# Reading a nanobody interface on an Aggregatibacter chaperone

The starting design is a 117-residue nanobody modelled against a molecular chaperone from Aggregatibacter, or possibly one domain of it.

Target sequence: MQRICKTLFFMTALLPFGVMAKVSVTNPTIIATQQAGEPSAIFMELHNSDNQAVNLAMVQSSQPANLVLHGTQNGKMITTTGIEIPAKGNVQLKPGGLHIMVFDSAKVLRAGERFPLTLMFDNGEKVAVDAAIVGH

Starting nanobody: QVQLQESGGGLVQPGGSLRLSCAASGSIFSTYGMGWYRQAPGKQRELVAAIVRRDATFYADSVKGRFTISRDNAKNTVYLQMNSLKPEDTAVYYCTAQYLTSPRQYWGQGTQVTVSS

Backbone model:
């Protein structure tokens, strides 16, 4: 007699493990501008909690601007495939190093306001970031 | 330099389907982040879909489950399959590409999609 256990299909906790972000962001900032269209840069710290390296592959914002991954590390252009964050490792996006360039911003970036962006990683995860506009 | 050419737009009835294509010139197509944006009259442009290395895909919530982005690296072409189209999908659709070591984001000229009975 097999009244075996169909109720376990009610494993309603169908959270795909892939929806939980493995990368966290610390101190996201963007440099204020004096006029629309003036180039700017976004800086942050990226922390990878996964056992596998991931690459930041694309960035975008709902606020009109062109965002591009850019920079040098040790005096050279780094990877053509993104910014790699090592397994269990950290990467810093900072002035003079790796960063996100902001071009053609439709608005003046005013200190004290925020700039929304989304980081897209090659493992299929995305991370929403709300960068603080600072400086100038 | 990268050039992008969209095609496949047009007029379609609600519930219909269209497939947009974006042919890219360039030798390193598979390393680009590719995407589709749309802009309706009087609205800001919005990201509709993106495909990046390892073919990871991303979608706007408003199109998830209805649109599918894909690419053919041999043809340097990215596709947007649009199913179950709604009047709210009416917009100019732009293909975009970003090569990660370039300070440029490249845009096509756009293709009009109109969903109307």
């Amino acid at each position: 007699m097999q009244r075996i256990c169909k109720t376990l299909f009610f494993m309603t906790a169908l959270l795909p493990f892939g929806v939980m972000a493995k990368v966290s962001v610390t101190n996201p900032t963007i440099i204020a501008t004096q006029q629309a269209g003036e180039p700017s840069a976004i800086f942050m710290e990226l922390h990878n909690s996964d056992n596998q390296a991931v690459n930041l592959a694309m960035v975008q914002s709902s606020q009109p601007a062109n965002l591009v991954l850019h920079g040098t590390q040790n005096g050279k252009m780094i990877t053509t495939t993104g910014i790699e964050i090592p397994a269990k490792g950290n990467v810093q996006l900072k002035p003079g190093g790796l960063h996100i360039m902001v071009f053609d911003s439709a608005k003046v970036l005013r200190a004290g306001e925020r700039f929304p962006l989304t980081l897209m990683f090659d493992n299929g995860e995305k991370v929403a970031v709300d960068a603080a506009i600072v400086g100038h | 330099q990268v050039q992008l050419q969209e095609s496949g737009g047009g007029l379609v009835q609600p519930g219909g389907s269209l497939r947009l294509s974006c042919a890219a010139s360039g030798s390193i197509f598979s390393t680009y982040g590719m995407g589709w944006y749309r802009q309706a009259p009087g609205k800001q442009r919005e990201l509709v879909a993106a495909i990046v290395r390892r073919d990871a895909t991303f979608y706007a919530d408003s199109v998830k489950g209805r649109f599918t982005i894909s690419r053919d690296n041999a043809k340097n072409t990215v596709y947007l399959q649009m199913n179950s189209l709604k009047p709210e999908d009416t917009a100019v659709y732009y293909c975009t590409a970003q090569y990660l070591t370039s300070p440029r984001q490249y845009w096509g000229q756009g293709t009009q999609v109109t969903v109307s009975s």

Nothing here is measured: the structures are predicted, and each substitution's effect is inferred from the modelled interface. Numbering runs sequentially along each chain, not by an antibody scheme, and residues belong to the nanobody unless labelled as the target's.

The nanobody sits across several strands and their adjoining loops. In CDR2, A50 and V52 meet target M58, R53 and R54 form salt bridges with target D122, and F58 covers target M120, G124 and K126. CDR3 reaches target L67, V68, T81 and F103, while framework R45 hydrogen-bonds to target A65 and N66. This design is the first running best.

## Trial 1

Q: What happens to predicted binding if we go with R53K and Y99Q?

A: It gets weaker. In CDR2, R53 has a hydrogen bond to target N55 and a salt bridge to target D122, whereas K53 only grazes target T81 and D122. Lysine keeps the charge but lacks arginine's broad hydrogen-bonding head. CDR3 position 99 has no lasting contact either way, so R53K is the likelier cause, though it is not tested alone.

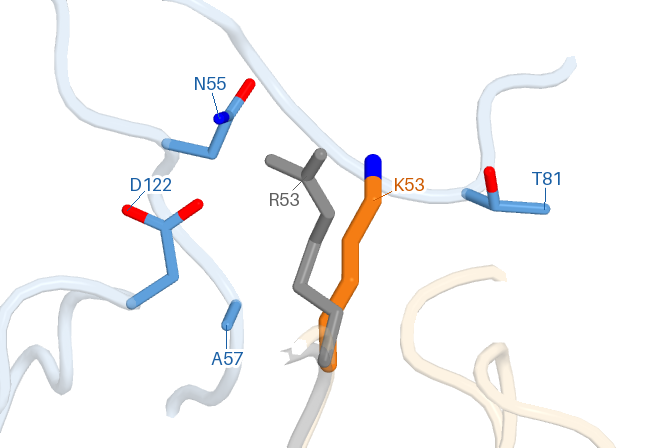
R53K near target N55, T81 and D122, with the old side chain gray, the new one orange and target residues blue. These views use one predicted model apiece and draw its polar contacts as dashes; a bond that most other predictions lack is treated as absent in the text.

## Trial 2

Q: Is L100Y, in CDR3, predicted to help or hurt?

A: It helps. Leucine touches target T81, while tyrosine lies against target T80 and G82, and Y32 gains contact with target T80. A broad ring probably covers this loop better. L100Y joins the running best.

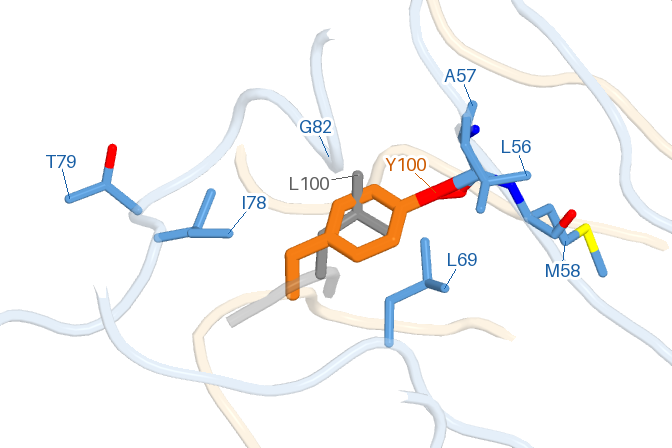
L100Y with target I78, T79 and G82.

## Trial 3

Q: I need a binder at least as good as the running best. Is the Y32F, R54F variant expected to clear that bar?

A: No, it falls short. In CDR1, F32 touches target L69, T80 and G82 but lacks the hydroxyl for tyrosine's hydrogen bond to the target T80 backbone. F54 stays against target D122 without a salt bridge. Q98 also loses its backbone hydrogen bond to target L67. Any of these polar losses could contribute.

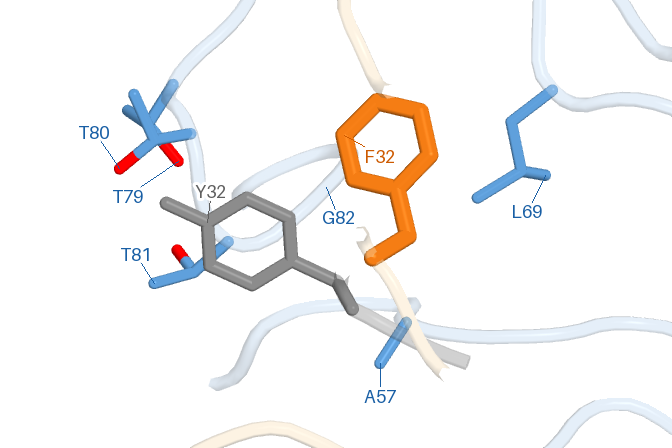
Y32F with target L69, T80 and G82.

## Trial 4

Q: Might the A50F, A56N variant be expected to bind more poorly?

A: Yes, much more poorly. In the running best, these CDR2 alanines touch target M58 and D122, respectively. The variant cannot be placed reliably, so its contacts are unknown. Crowding is plausible, since both side chains grow.

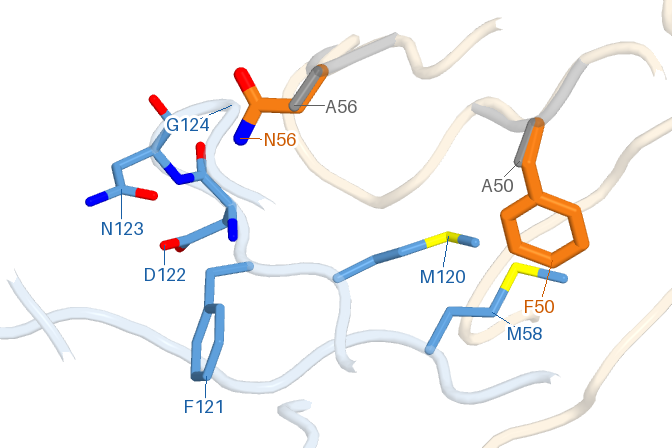
A50F and A56N overlaid on the earlier design's pose, near target M58 and D122.

## Trial 5

Q: What does P103Y, in CDR3, do to predicted binding?

A: It weakens it. Proline now rests against target H70, and tyrosine keeps that contact while adding target V68. However, Q44 leaves target P64 and A50 leaves target M58. The ring may gain its local contact at the expense of the wider fit.

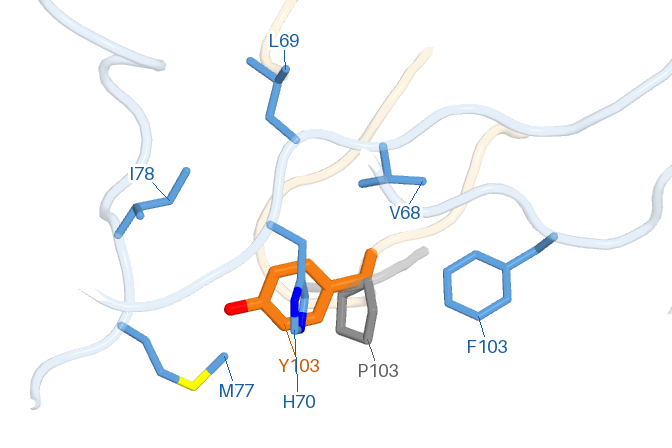
P103Y with target V68, H70 and F103.

## Trial 6

Q: Should we expect G33I, in CDR1, to help or hurt?

A: It hurts badly. Isoleucine presses against target M58, which glycine only brushes, but the nanobody moves. Y32 loses contact with target T80, V52 with target M58, and R53 with target N55. Isoleucine's branching next to the backbone may be awkward in this setting.

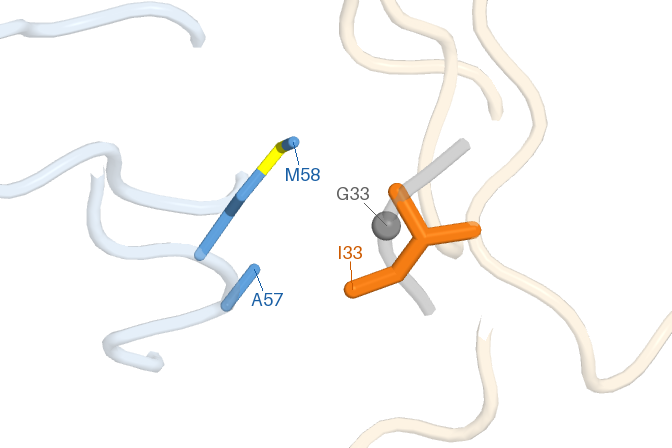
G33I with target A57 and M58.

## Trial 7

Q: Is the F58M variant predicted to be at least as good as the running best?

A: No, it falls far short. In CDR2, phenylalanine spans target M120, G124, E125 and K126, while methionine retains only target M120 and G124. Q44, L47 and A50 lose contacts too. A flexible chain seems a poor replacement for a flat ring on this surface.

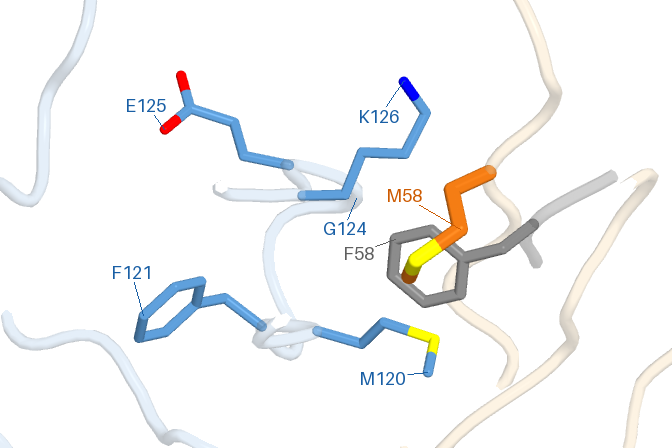
F58M with target M120, G124, E125 and K126.

## Trial 8

Q: Might V52G be expected to weaken binding?

A: Yes, severely, and no dependable arrangement of the complex emerges. Valine supplies hydrophobic contact with target A57 and M58. Glycine removes that side chain and may also loosen CDR2.

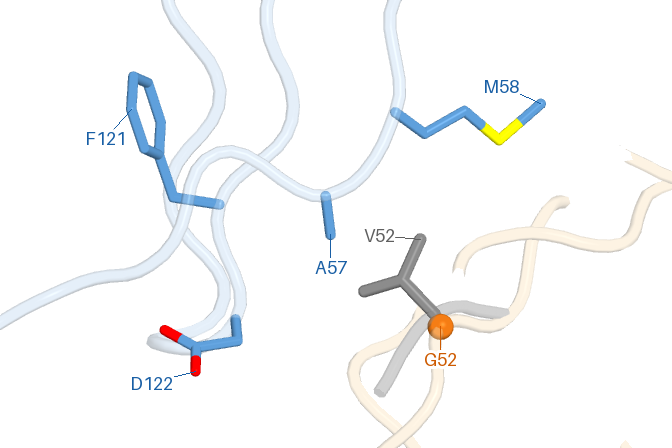
V52G overlaid on the earlier design's pose, near target A57 and M58.

## Trial 9

Q: What happens to predicted binding with G33R and V52T together?

A: It gets much weaker, and the nanobody's placement becomes uncertain. Arginine brings a charge to a position near target M58, while threonine puts a hydroxyl where valine meets target A57 and M58. Either could be unwelcome on this nonpolar patch.

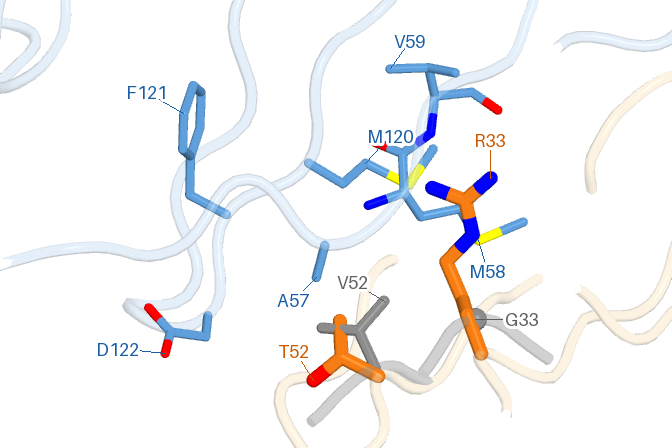
G33R and V52T overlaid on the earlier design's pose, near target A57 and M58.

## Trial 10

Q: Is pairing Y32I with P103E predicted to help or hurt?

A: It helps. I32 trades tyrosine's contact and hydrogen bond at target T80 for target A57, I78 and G82, a largely nonpolar setting suited to isoleucine. E103 touches target H70, as proline does. CDR2's contacts rearrange, and R45 gains a hydrogen bond to target N66. The credit cannot be divided, and both substitutions enter the running best.

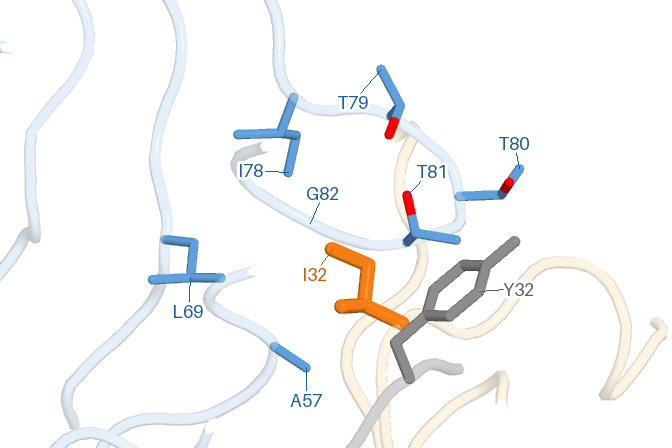
Y32I with target A57, I78, T80 and G82.

## Trial 11

Q: Is the A56K, Y100A variant expected to match or beat the running best?

A: No, it falls short. K56 extends beyond target D122 to target N123 and G124, but forms no salt bridge. A100 still touches target T79 and T80, with much less surface than tyrosine offers. Losing the ring may matter, though lysine could share the blame.

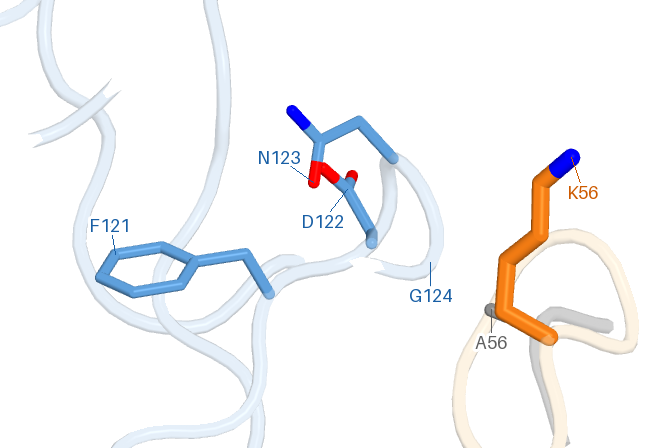
A56K with target D122, N123 and G124.

## Trial 12

Q: Might the Y100E variant be expected to bind more poorly?

A: Yes, far more poorly. Tyrosine lies along target T79 and T80, whereas glutamate hardly reaches target T80. I32 also loses target A57 and G82. The carboxylate finds no charged partner and probably prefers water to this loop.

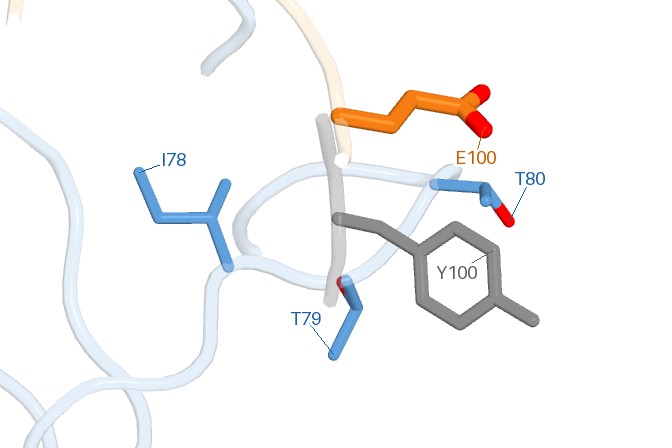
Y100E with target I78, T79 and T80.

## Trial 13

Q: What happens to predicted binding if we go with F58L?

A: It gets weaker. Leucine keeps the ring's contacts with target M120, G124 and K126 and adds target E125. Yet the nanobody settles differently, taking I32 off target A57 and G82. Together with trial 7, this suggests that shape matters here as well as hydrophobicity.

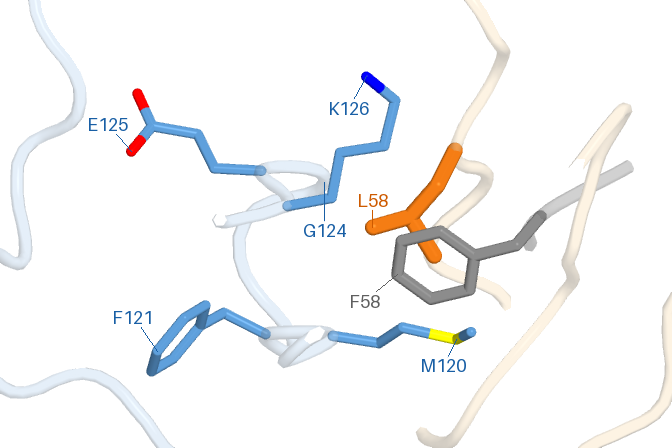
F58L with target M120, G124, E125 and K126.

## Trial 14

Q: Does Q98L, in CDR3, help or hurt in the prediction?

A: It hurts greatly. Glutamine touches target V68 and hydrogen-bonds to the target L69 backbone. Leucine cannot make that bond and meets target M58 instead. The nanobody shifts, and R45 loses its hydrogen bond to target N66. The glutamine amide may help hold the two proteins in register.

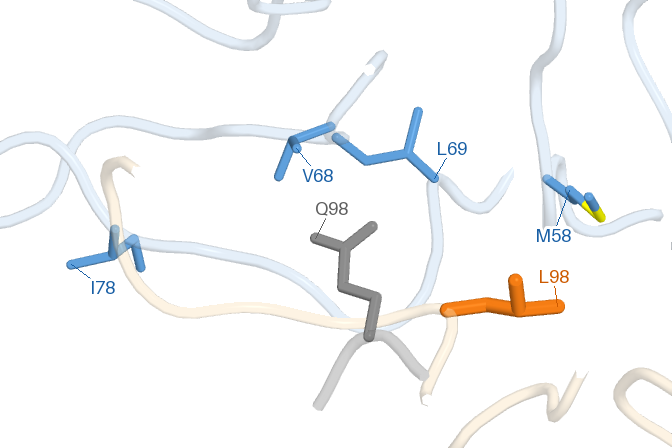
Q98L with target M58, V68 and L69.

## Trial 15

Q: If I need to equal the running best, is the Y100V variant expected to qualify?

A: No, it comes in below. Valine touches target T79 and T80 just as tyrosine does, but I32 loses target G82 and R53 loses target T81. The smaller side chain probably supports the fit around this loop less well.

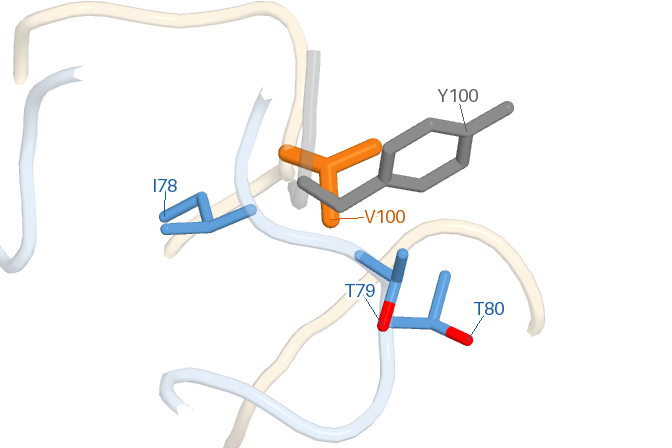
Y100V with target I78, T79 and T80.

## Trial 16

Q: Might A50F on its own be expected to weaken binding?

A: Yes, poorer binding is expected. Both side chains touch target M58, but with the ring present, R53 loses target T81 and Q98 loses its hydrogen bond to target L69. The bulk seems to disturb the fit. This setback is milder than trial 4's, though the surrounding sequence has changed since then.

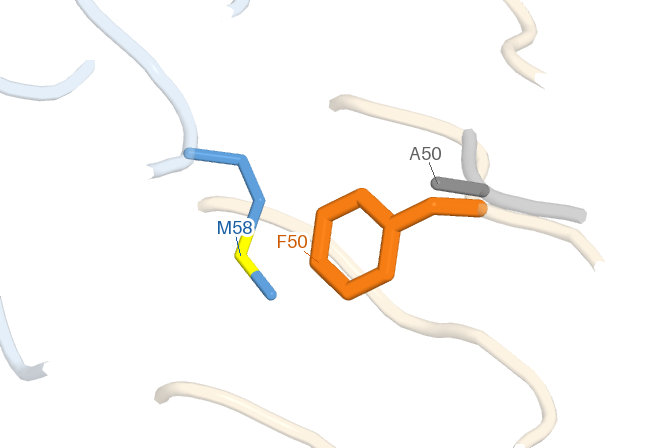
A50F with target M58.

## Trial 17

Q: What happens to predicted binding with R54H and Q105T?

A: It drops sharply, leaving no trustworthy model of the complex. Histidine is shorter and mostly neutral, a poor stand-in for arginine's salt bridge to target D122. In CDR3, Q105 only skims target N66, L67 and V68. The salt bridge is the more obvious suspect, but neither substitution is isolated.

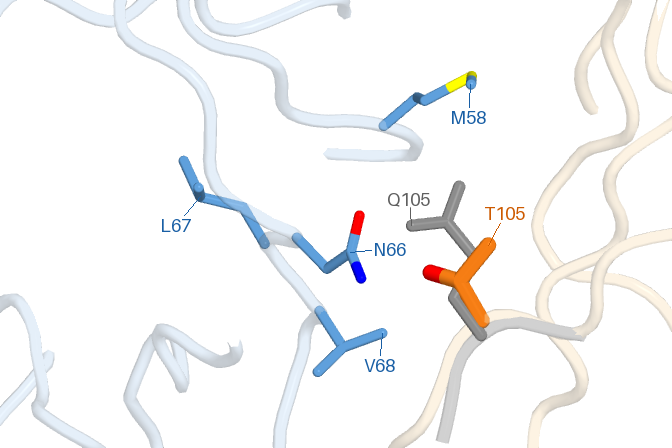
Q105T overlaid on the earlier design's pose, near target N66, L67 and V68.

## Trial 18

Q: Is G33F predicted to help or hurt?

A: It helps. Glycine has no lasting contact in the running best, while phenylalanine rests against target M58, and aromatic rings often pair well with methionine. I32 gains target L69, Y37 gains target M58, and R54 gains target T81. A flat ring may fit where branched isoleucine does not, although trial 6 predates the changes at 32 and 103. G33F is kept.

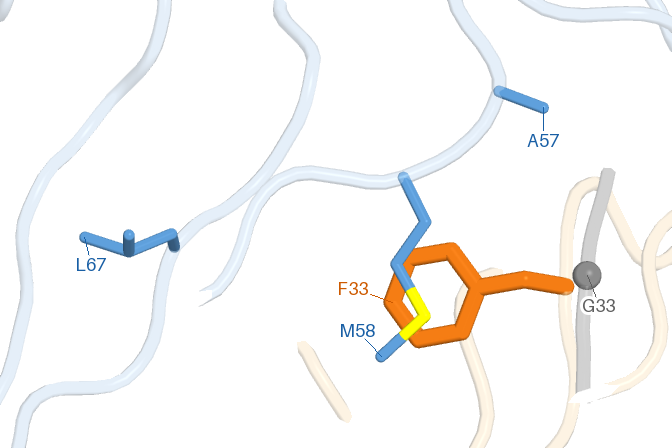
G33F with target A57, M58 and L67.

## What this target wants

The best design overall carries Y32I, G33F, L100Y and P103E. It is predicted to bind far better than the start, with a confidently modelled interface.

Final nanobody: QVQLQESGGGLVQPGGSLRLSCAASGSIFSTIFMGWYRQAPGKQRELVAAIVRRDATFYADSVKGRFTISRDNAKNTVYLQMNSLKPEDTAVYYCTAQYYTSERQYWGQGTQVTVSS

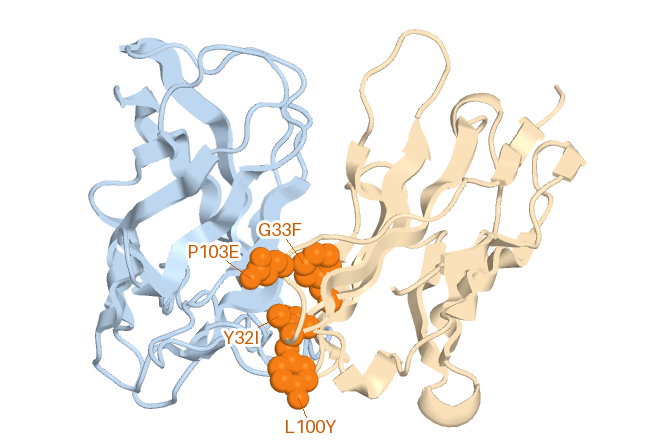
The final complex, with the target pale blue, the nanobody pale orange and side chains that differ from the start as orange spheres.

The predictions favor fitted nonpolar cover around target A57 and M58: a ring at 33, a small alanine at 50 and valine at 52. I32 extends that cover toward target L69 and I78, although its benefit is seen only alongside E103, which sits against target H70. Aromatic side chains are preferred at 58, over target M120, G124 and K126, and at 100, along target T79 and T80.

They also favor keeping the polar anchors, especially Q98 for the target L69 backbone. The evidence for arginine at 53, and at 54 opposite target D122, comes only from paired substitutions. R45, Q105 and W107 add hydrogen bonds along target A65 to L67.

The changes to avoid, by these predictions, are isoleucine at 33, phenylalanine at 50, glycine at 52, leucine at 98, tyrosine at 103, and loss of the ring at 58 or 100, above all to methionine at 58 or glutamate at 100. A new contact is promising only if the rest of the interface stays well seated.